Antibody Fv substitutions against RNA-free ribonuclease P

The target was RNA-free ribonuclease P from Hyperthermus butylicus.

Target sequence: MAEARLQRLLRVYVLDTSALTDTRLRSLLGSGSLDEAVRRFAELIASVRIAYGVEVYMPPTVYEEARRFLLSNGVTVQSFEALAAWITIKPPTRHEIRIPASIVRDYVEEVRARLARGLRVAEEHVRRAFEAGGLYAAETASREARREKLGAIIRGLRERYREATRHGMLDSVEDLDAVLLALEVRGVLVSNDEGVRRFAEALGVISIDPPKFISVLQGLLRHSKTGGVAREEAHSTS

Starting Fv: VH: EVQLLESGGGLVQPGGSLRLSCAASGFTFSDYAMSWVRQAPGKGLEWVSAISGSGGYTYYADSVKGRFTISRDNSKNTLYLQMNSLRAEDTAVYYCARHYEGVDSYYFDYWGQGTLVTVSS VL: NFMLTQPHSVSESPGKTVTISCTRSSGSIASNYVQWYQQRPGSSPTTVIYEDDQRPSGVPDRFSGSIDSSSNSASLTISGLKTEDEADYYCQSYDYSNLVVFGGGTKLTVL

Predicted starting complex, target first:
Amino acid sequence: MAEARLQRLLRVYVLDTSALTDTRLRSLLGSGSLDEAVRRFAELIASVRIAYGVEVYMPPTVYEEARRFLLSNGVTVQSFEALAAWITIKPPTRHEIRIPASIVRDYVEEVRARLARGLRVAEEHVRRAFEAGGLYAAETASREARREKLGAIIRGLRERYREATRHGMLDSVEDLDAVLLALEVRGVLVSNDEGVRRFAEALGVISIDPPKFISVLQGLLRHSKTGGVAREEAHSTS
Amino acid sequence: EVQLLESGGGLVQPGGSLRLSCAASGFTFSDYAMSWVRQAPGKGLEWVSAISGSGGYTYYADSVKGRFTISRDNSKNTLYLQMNSLRAEDTAVYYCARHYEGVDSYYFDYWGQGTLVTVSS
Amino acid sequence: NFMLTQPHSVSESPGKTVTISCTRSSGSIASNYVQWYQQRPGSSPTTVIYEDDQRPSGVPDRFSGSIDSSSNSASLTISGLKTEDEADYYCQSYDYSNLVVFGGGTKLTVL
């Protein structure tokens, strides 16, 4: 038998946006379209809620982000609302949540390291812009062509800077809300975002990726069909 | 040359309906999101509604939600605004505006000349 | 929802420099791009600044845009002011919910 503590951890989940935008959802749910995958996900969540009382939570900030993404990518309002009906939308109680100072210190040190990487990206792109300026000075390039080249370098800087400083780090309020809610409700965080999961685990929040989440829920339903409900019911005398 | 030409404005009584059109030319219409932006006489600009290039997604300001419907016919290169349950505060010049290319761009790079809607008894 | 607050009017002499402010009421000014539009009397708006500080082709380099996170504001600066710059100026931004907001507009008078 799983311990009461382990069974409790299997009953409460918090989704971040990546749990709904993971590109593997269609194949994991055996679906040809994202709309069908969302409907099957809704059915899965509903089934485990009914059979085992499994609770799935989402902060309002994550809900709005996920809704915008899914509707923009061909999910019908009806399919999204069918999913949302089985998810509890709850804001974290931010004023009451406490975070250890050592976790904040570690986060600050990671930010400093990433800012240093960002500075190196910026220096590289300044050098590229200086070199490009030399080439255009040696050629009779138009003023517009030079501005287009400079624009391309700046866009590359912005992209590379964002990647160097933000990739793999908790950097949005939506992701923070998911972590805080998971801490508050003592739930398992479902996310494929490395930075979000690292921050959550530093706070003692257990996290799993969306494929593992789906596998766990499907396993619960298989167990239920064979009479292995969470209460460990006595076998029938047929 | 990009051109946007609004039409369909006029005088209408409160509670009435009106349909605005915006004829687009000089670009691949279906590639661009479009907006309606209005300006009451002597007042500032107010965004009204937006529609995606395919027409699959629509957005509305709170002041018009439930009363106005944005649509497009990409085969006719035409943007529409159906205005129902009109109120005096809907009196304005209505501009058709093109979104700058890219994903969620809310930079309006081309504007039409506008069409006047007057809601008065 | 958020608001963008602009001064109602500003005035300055030809050849001088004017700055028009645009203050965001909630959320960070830096989170979403700011655009600036010029509207001359009887005309449709035209863009003078997009994406905080970018000029469309054909807009003179005496027009510049900036943002200031400490005051949560954007600014349009027009140097070498000319009589043809007399117009209404609107800032504009947006948020995650695809809400588009214009500032109240600033009438620039060139004396």

All structures and binding outcomes here were predicted from computed complexes, not measured.

The first candidate combined HC D104R with LC S31D/N98D (HC and LC mark the binder's heavy and light chains, unmarked residues are the target's, and each chain is numbered sequentially). The starting Fv, the initial reference, had no reliable pose, so the old residues had no assignable contacts. Predicted affinity stayed just as poor, and the new residues could not be placed with confidence either.

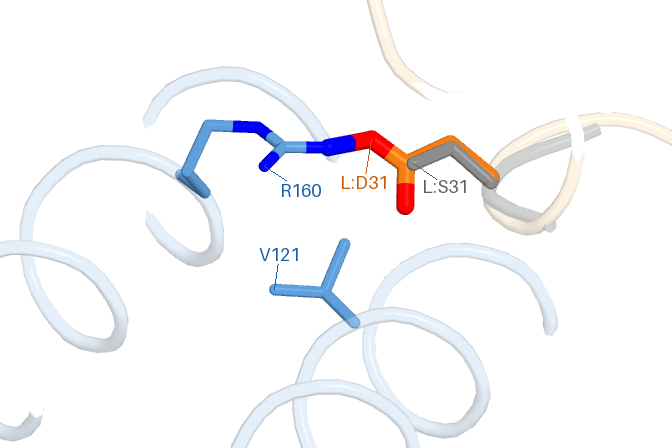
LC S31D near target Val121 and Arg160, with the old binder overlaid on the new pose, the old side chain gray, the new one orange and target residues blue. In every panel, a dashed line is a polar contact in that particular model; only those that persist from model to model count as bonds in the text.

The second candidate made LC N98E alone, replacing a CDR-L3 asparagine with no known partners. Predicted affinity was no better, and the added acid left the pose unsettled.

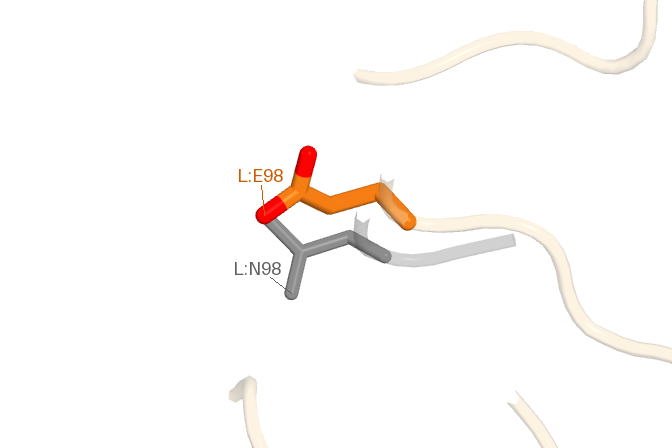
LC N98E, with the old binder overlaid on the new pose and no target residue near enough to draw.

HC T58K with LC S28D/S31D came next, replacing three small polar residues of the start whose contacts were undefined. This left predicted affinity equally low, again without a dependable interface to interpret.

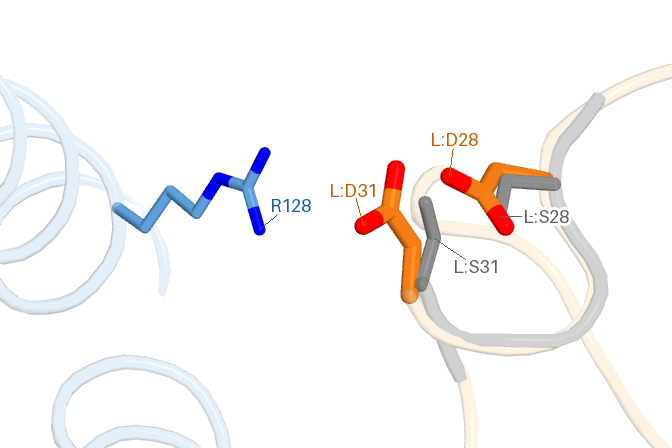
LC S28D/S31D and target Arg128, with the old binder superimposed on the new pose.

The fourth candidate, LC S28D/D53N/N98D, changed one unplaced residue in each light-chain CDR. Predicted affinity did not improve. No convincing pose emerged, and the start remained the reference.

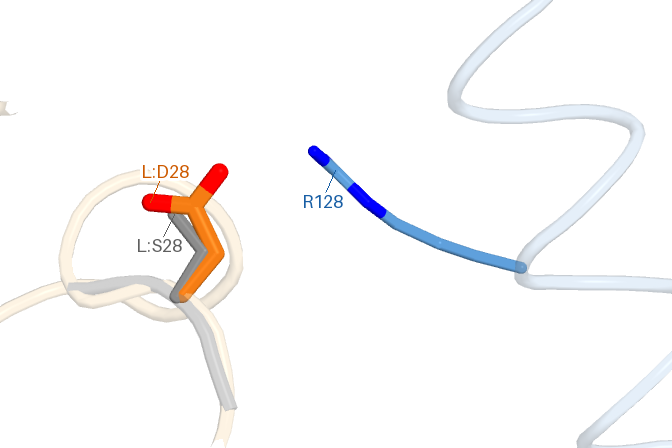
LC S28D and target Arg128, with the old binder laid over the new pose.

The fifth candidate joined HC S52K/S105D to LC D53N, again at positions without established contacts. Predicted affinity rose sharply, and this became the reference. HC Lys52, in CDR-H2, lay against Asp106 and Glu110 and formed a salt bridge with Glu110, while HC Asp105 and LC Asn53 made no lasting contact with the target. A lysine suits two acids one helical turn apart, so it was the likeliest contributor, although the three substitutions were not separated.

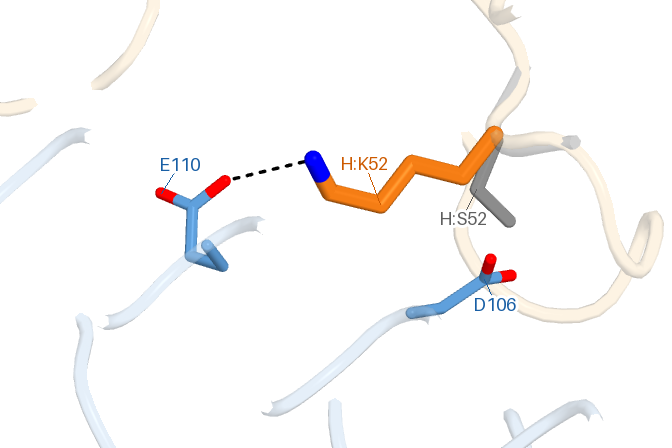
HC S52K with target Asp106 and Glu110, the old binder overlaid on the new pose.

HC Y57W then enlarged a CDR-H2 ring that had rested against Asp106, Arg198 and Ala202. Predicted affinity held about level, so the tyrosine stayed. The tryptophan additionally reached Ile103, Tyr107 and Phe199, and contacts appeared elsewhere, but LC Ser28 and LC Ser31 lost their hydrogen bonds to Glu124, and LC Ser31 also let go of Arg160. The gains and losses may have cancelled.

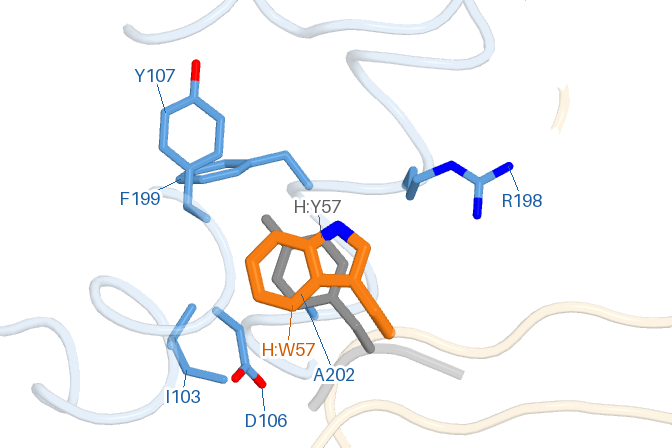
HC Y57W among target Ile103, Asp106, Tyr107, Arg198, Phe199 and Ala202.

In CDR-H1, HC D31W replaced an aspartate that formed a salt bridge with Arg105. Predicted affinity fell steeply, and the substitution was dropped. The Fv no longer had a reliable pose. Losing the charge pair, forcing a bulky ring into a polar site, or both could have been responsible.

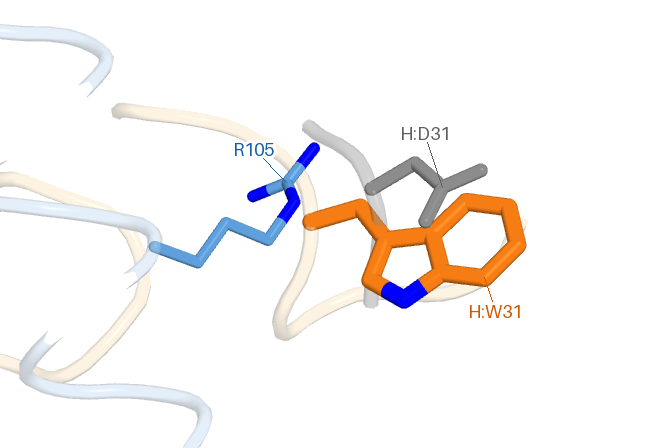
HC D31W beside target Arg105.

The eighth candidate paired HC G53S with LC S28D. HC Gly53 had only grazed Asp106, and LC Ser28, in CDR-L1, had hydrogen-bonded to Glu124. A rise in predicted affinity made this the new reference. LC Asp28 formed salt bridges with Arg128 and Arg160, while HC Ser53 hydrogen-bonded to Arg105 and Glu109. Neighboring CDR-H2 residues gained hydrogen bonds to Arg105 and Asp106, though LC Ser31 lost those to Arg120 and Glu124. Either substitution could have helped. LC S28D had not rescued the earlier candidates, which suggests that its charge pairing was useful only once the Fv was seated.

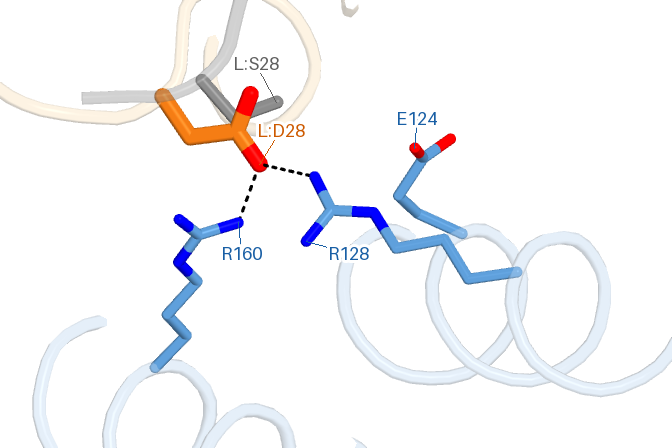
LC S28D with target Glu124, Arg128 and Arg160.

HC D104R, this time alone, reversed the charge of a CDR-H3 aspartate lying close to the similarly charged Glu110. The result was a large fall in predicted affinity, so the aspartate was kept. With arginine there, the complex could not be modeled confidently. The apparent repulsion from Glu110 was probably only part of the picture: Arg114 and Arg117 were also nearby, and a long positive side chain would suit them poorly.

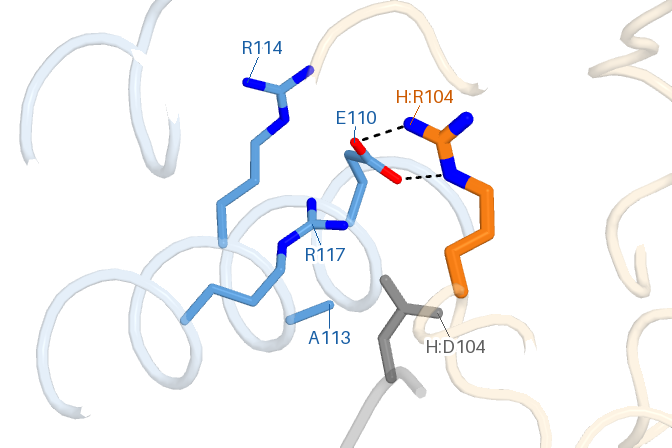
HC D104R near target Glu110, Ala113, Arg114 and Arg117.

The tenth candidate combined HC Y57F and LC S31D. HC Tyr57 had contacted Asp106, Tyr107, Arg198, Phe199 and Ala202, with a backbone hydrogen bond to Asp106, whereas LC Ser31 had merely brushed Arg120 and Val121. Predicted affinity rose, and both substitutions entered the reference. HC Phe57 kept most of the packing, trading Tyr107 for Ile103. LC Asp31 made a salt bridge with Arg160, leaned on Val121 and had a backbone hydrogen bond to Arg120. Meanwhile, HC Ser53 lost its hydrogen bonds to Arg105 and Glu109, and HC Ser54 lost its bond to Arg105. The new charge pair, a less polar ring on a partly hydrophobic patch, or both plausibly outweighed those losses.

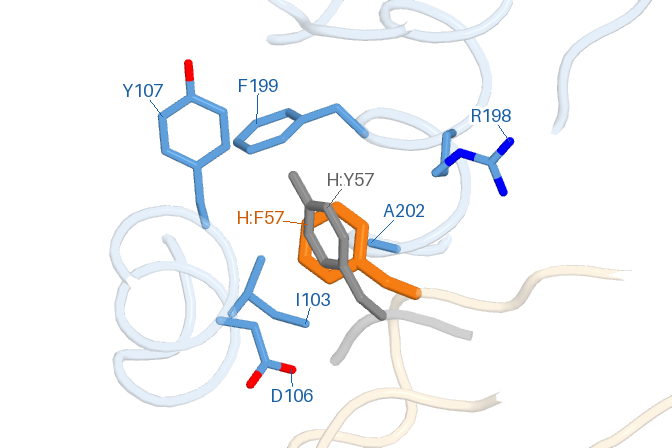
HC Y57F among target Ile103, Asp106, Tyr107, Arg198, Phe199 and Ala202.

LC G27K added a side chain where a CDR-L1 glycine had scarcely reached Arg160. Predicted affinity was essentially unchanged, and the reference stood. The lysine formed a salt bridge with Glu163 but also lay against the positive Arg160, so attraction and repulsion may have offset each other.

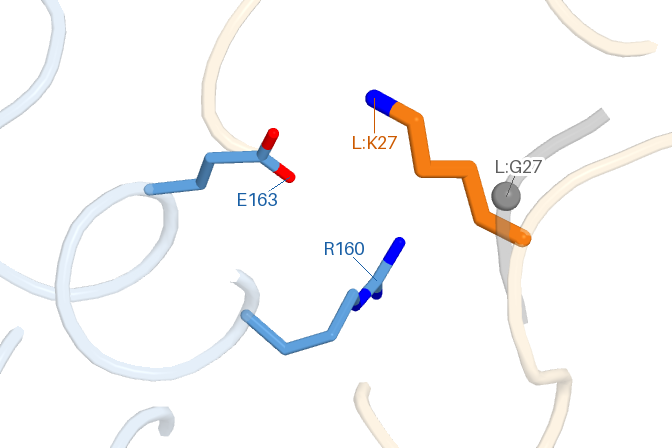
LC G27K with target Arg160 and Glu163.

Next, HC S53G was tried with LC N98D. HC Ser53 by now only skimmed Asp106, while LC Asn98 hydrogen-bonded to Glu110 and Arg117. Little changed in predicted affinity, and neither substitution was kept. The glycine made the same marginal contact, and LC Asp98 gained a salt bridge with Arg114 while sitting near the negative Glu110. In such mixed surroundings, a neutral amide apparently served as well as an acid.

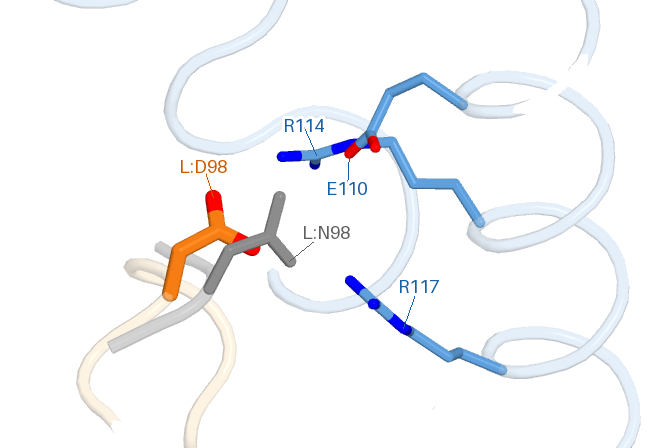
LC N98D with target Glu110, Arg114 and Arg117.

Another candidate coupled HC T58K with LC G27K. HC Thr58 had a backbone hydrogen bond to Arg198, and LC Gly27 lightly touched Arg160. Predicted affinity stayed about the same, leaving the reference in place. HC Lys58 preserved the backbone bond, which probably depended little on the side chain. LC Lys27 again paired with Glu163, and LC Asp28 picked up a salt bridge with Arg160, but these added contacts did not translate into a gain.

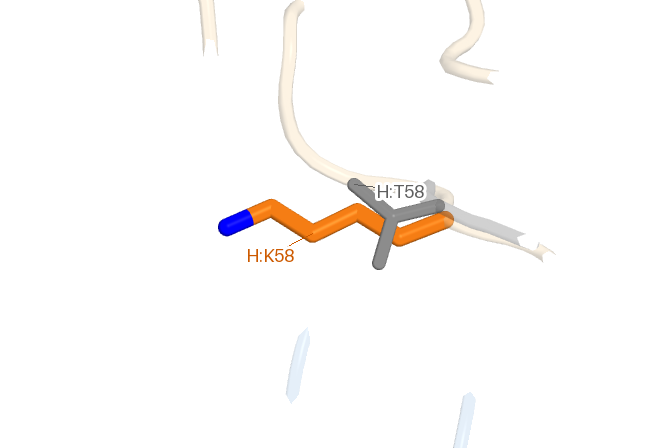
HC T58K, with no target residue close enough to draw.

HC S53G by itself removed the serine that lightly touched Asp106. Predicted affinity held steady, and the reference was retained. The glycine likewise only grazed Asp106. The serine therefore seemed dispensable in this background, which hinted that LC S28D had mattered more when the two arrived together, although the serine had been making hydrogen bonds then.

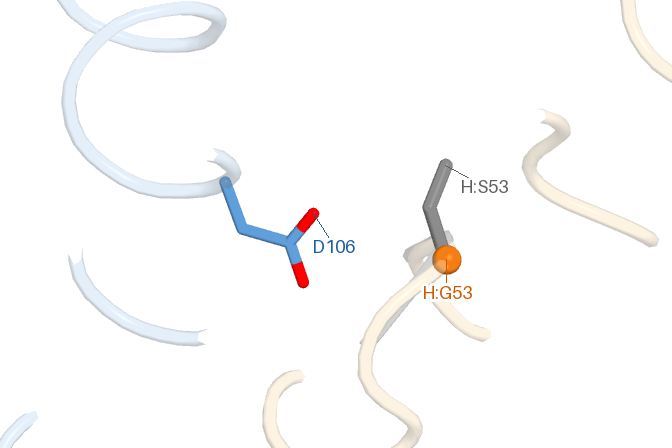
HC S53G beside target Asp106.

The best design overall was the tenth candidate, carrying HC S52K/G53S/Y57F/S105D and LC S28D/S31D/D53N. Its predicted affinity was far above that of the start, and its interface was modeled with moderate confidence.

Final Fv: VH: EVQLLESGGGLVQPGGSLRLSCAASGFTFSDYAMSWVRQAPGKGLEWVSAIKSSGGFTYYADSVKGRFTISRDNSKNTLYLQMNSLRAEDTAVYYCARHYEGVDDYYFDYWGQGTLVTVSS VL: NFMLTQPHSVSESPGKTVTISCTRSSGDIADNYVQWYQQRPGSSPTTVIYEDNQRPSGVPDRFSGSIDSSSNSASLTISGLKTEDEADYYCQSYDYSNLVVFGGGTKLTVL

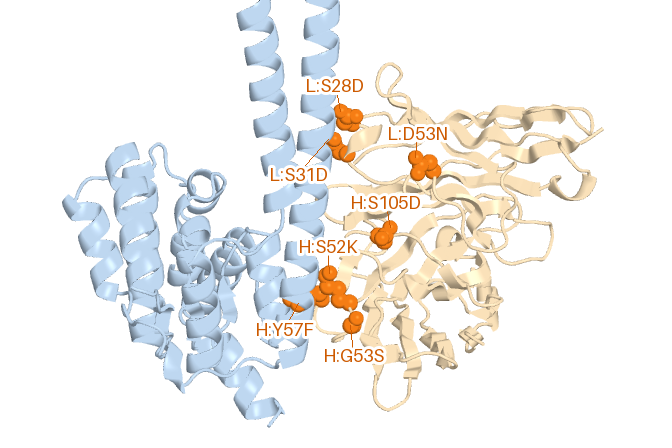
The whole final complex, with the target pale blue, the binder pale orange and side chains that differ from the start as orange spheres.

The predictions favored a binder that matched the local charges on the target's helices. In CDR-H2, that meant a positive HC Lys52 facing Asp106 and Glu110, a small hydrogen-bonding HC Ser54 beside Asp106, and an aromatic ring at HC position 57 against Ile103, Arg198, Phe199 and Ala202. The best design used phenylalanine there, and tryptophan offered no advantage over tyrosine. The arginine-rich surface favored acids: HC Asp104 paired with Arg117 and Arg120, LC Asp28 with Arg128, and LC Asp31 with Arg160. LC Tyr33, LC Tyr94 and LC Tyr96 supplied further packing, though they were never varied, and the neutral LC Asn98 linked Glu110 and Arg117.

The predictions argued most strongly against replacing HC Asp31 with tryptophan or HC Asp104 with arginine. They also gave no reward for new charges that met both a partner and a like charge, as at LC positions 27 and 98, so the whole neighborhood of a position was a better guide than any single salt bridge.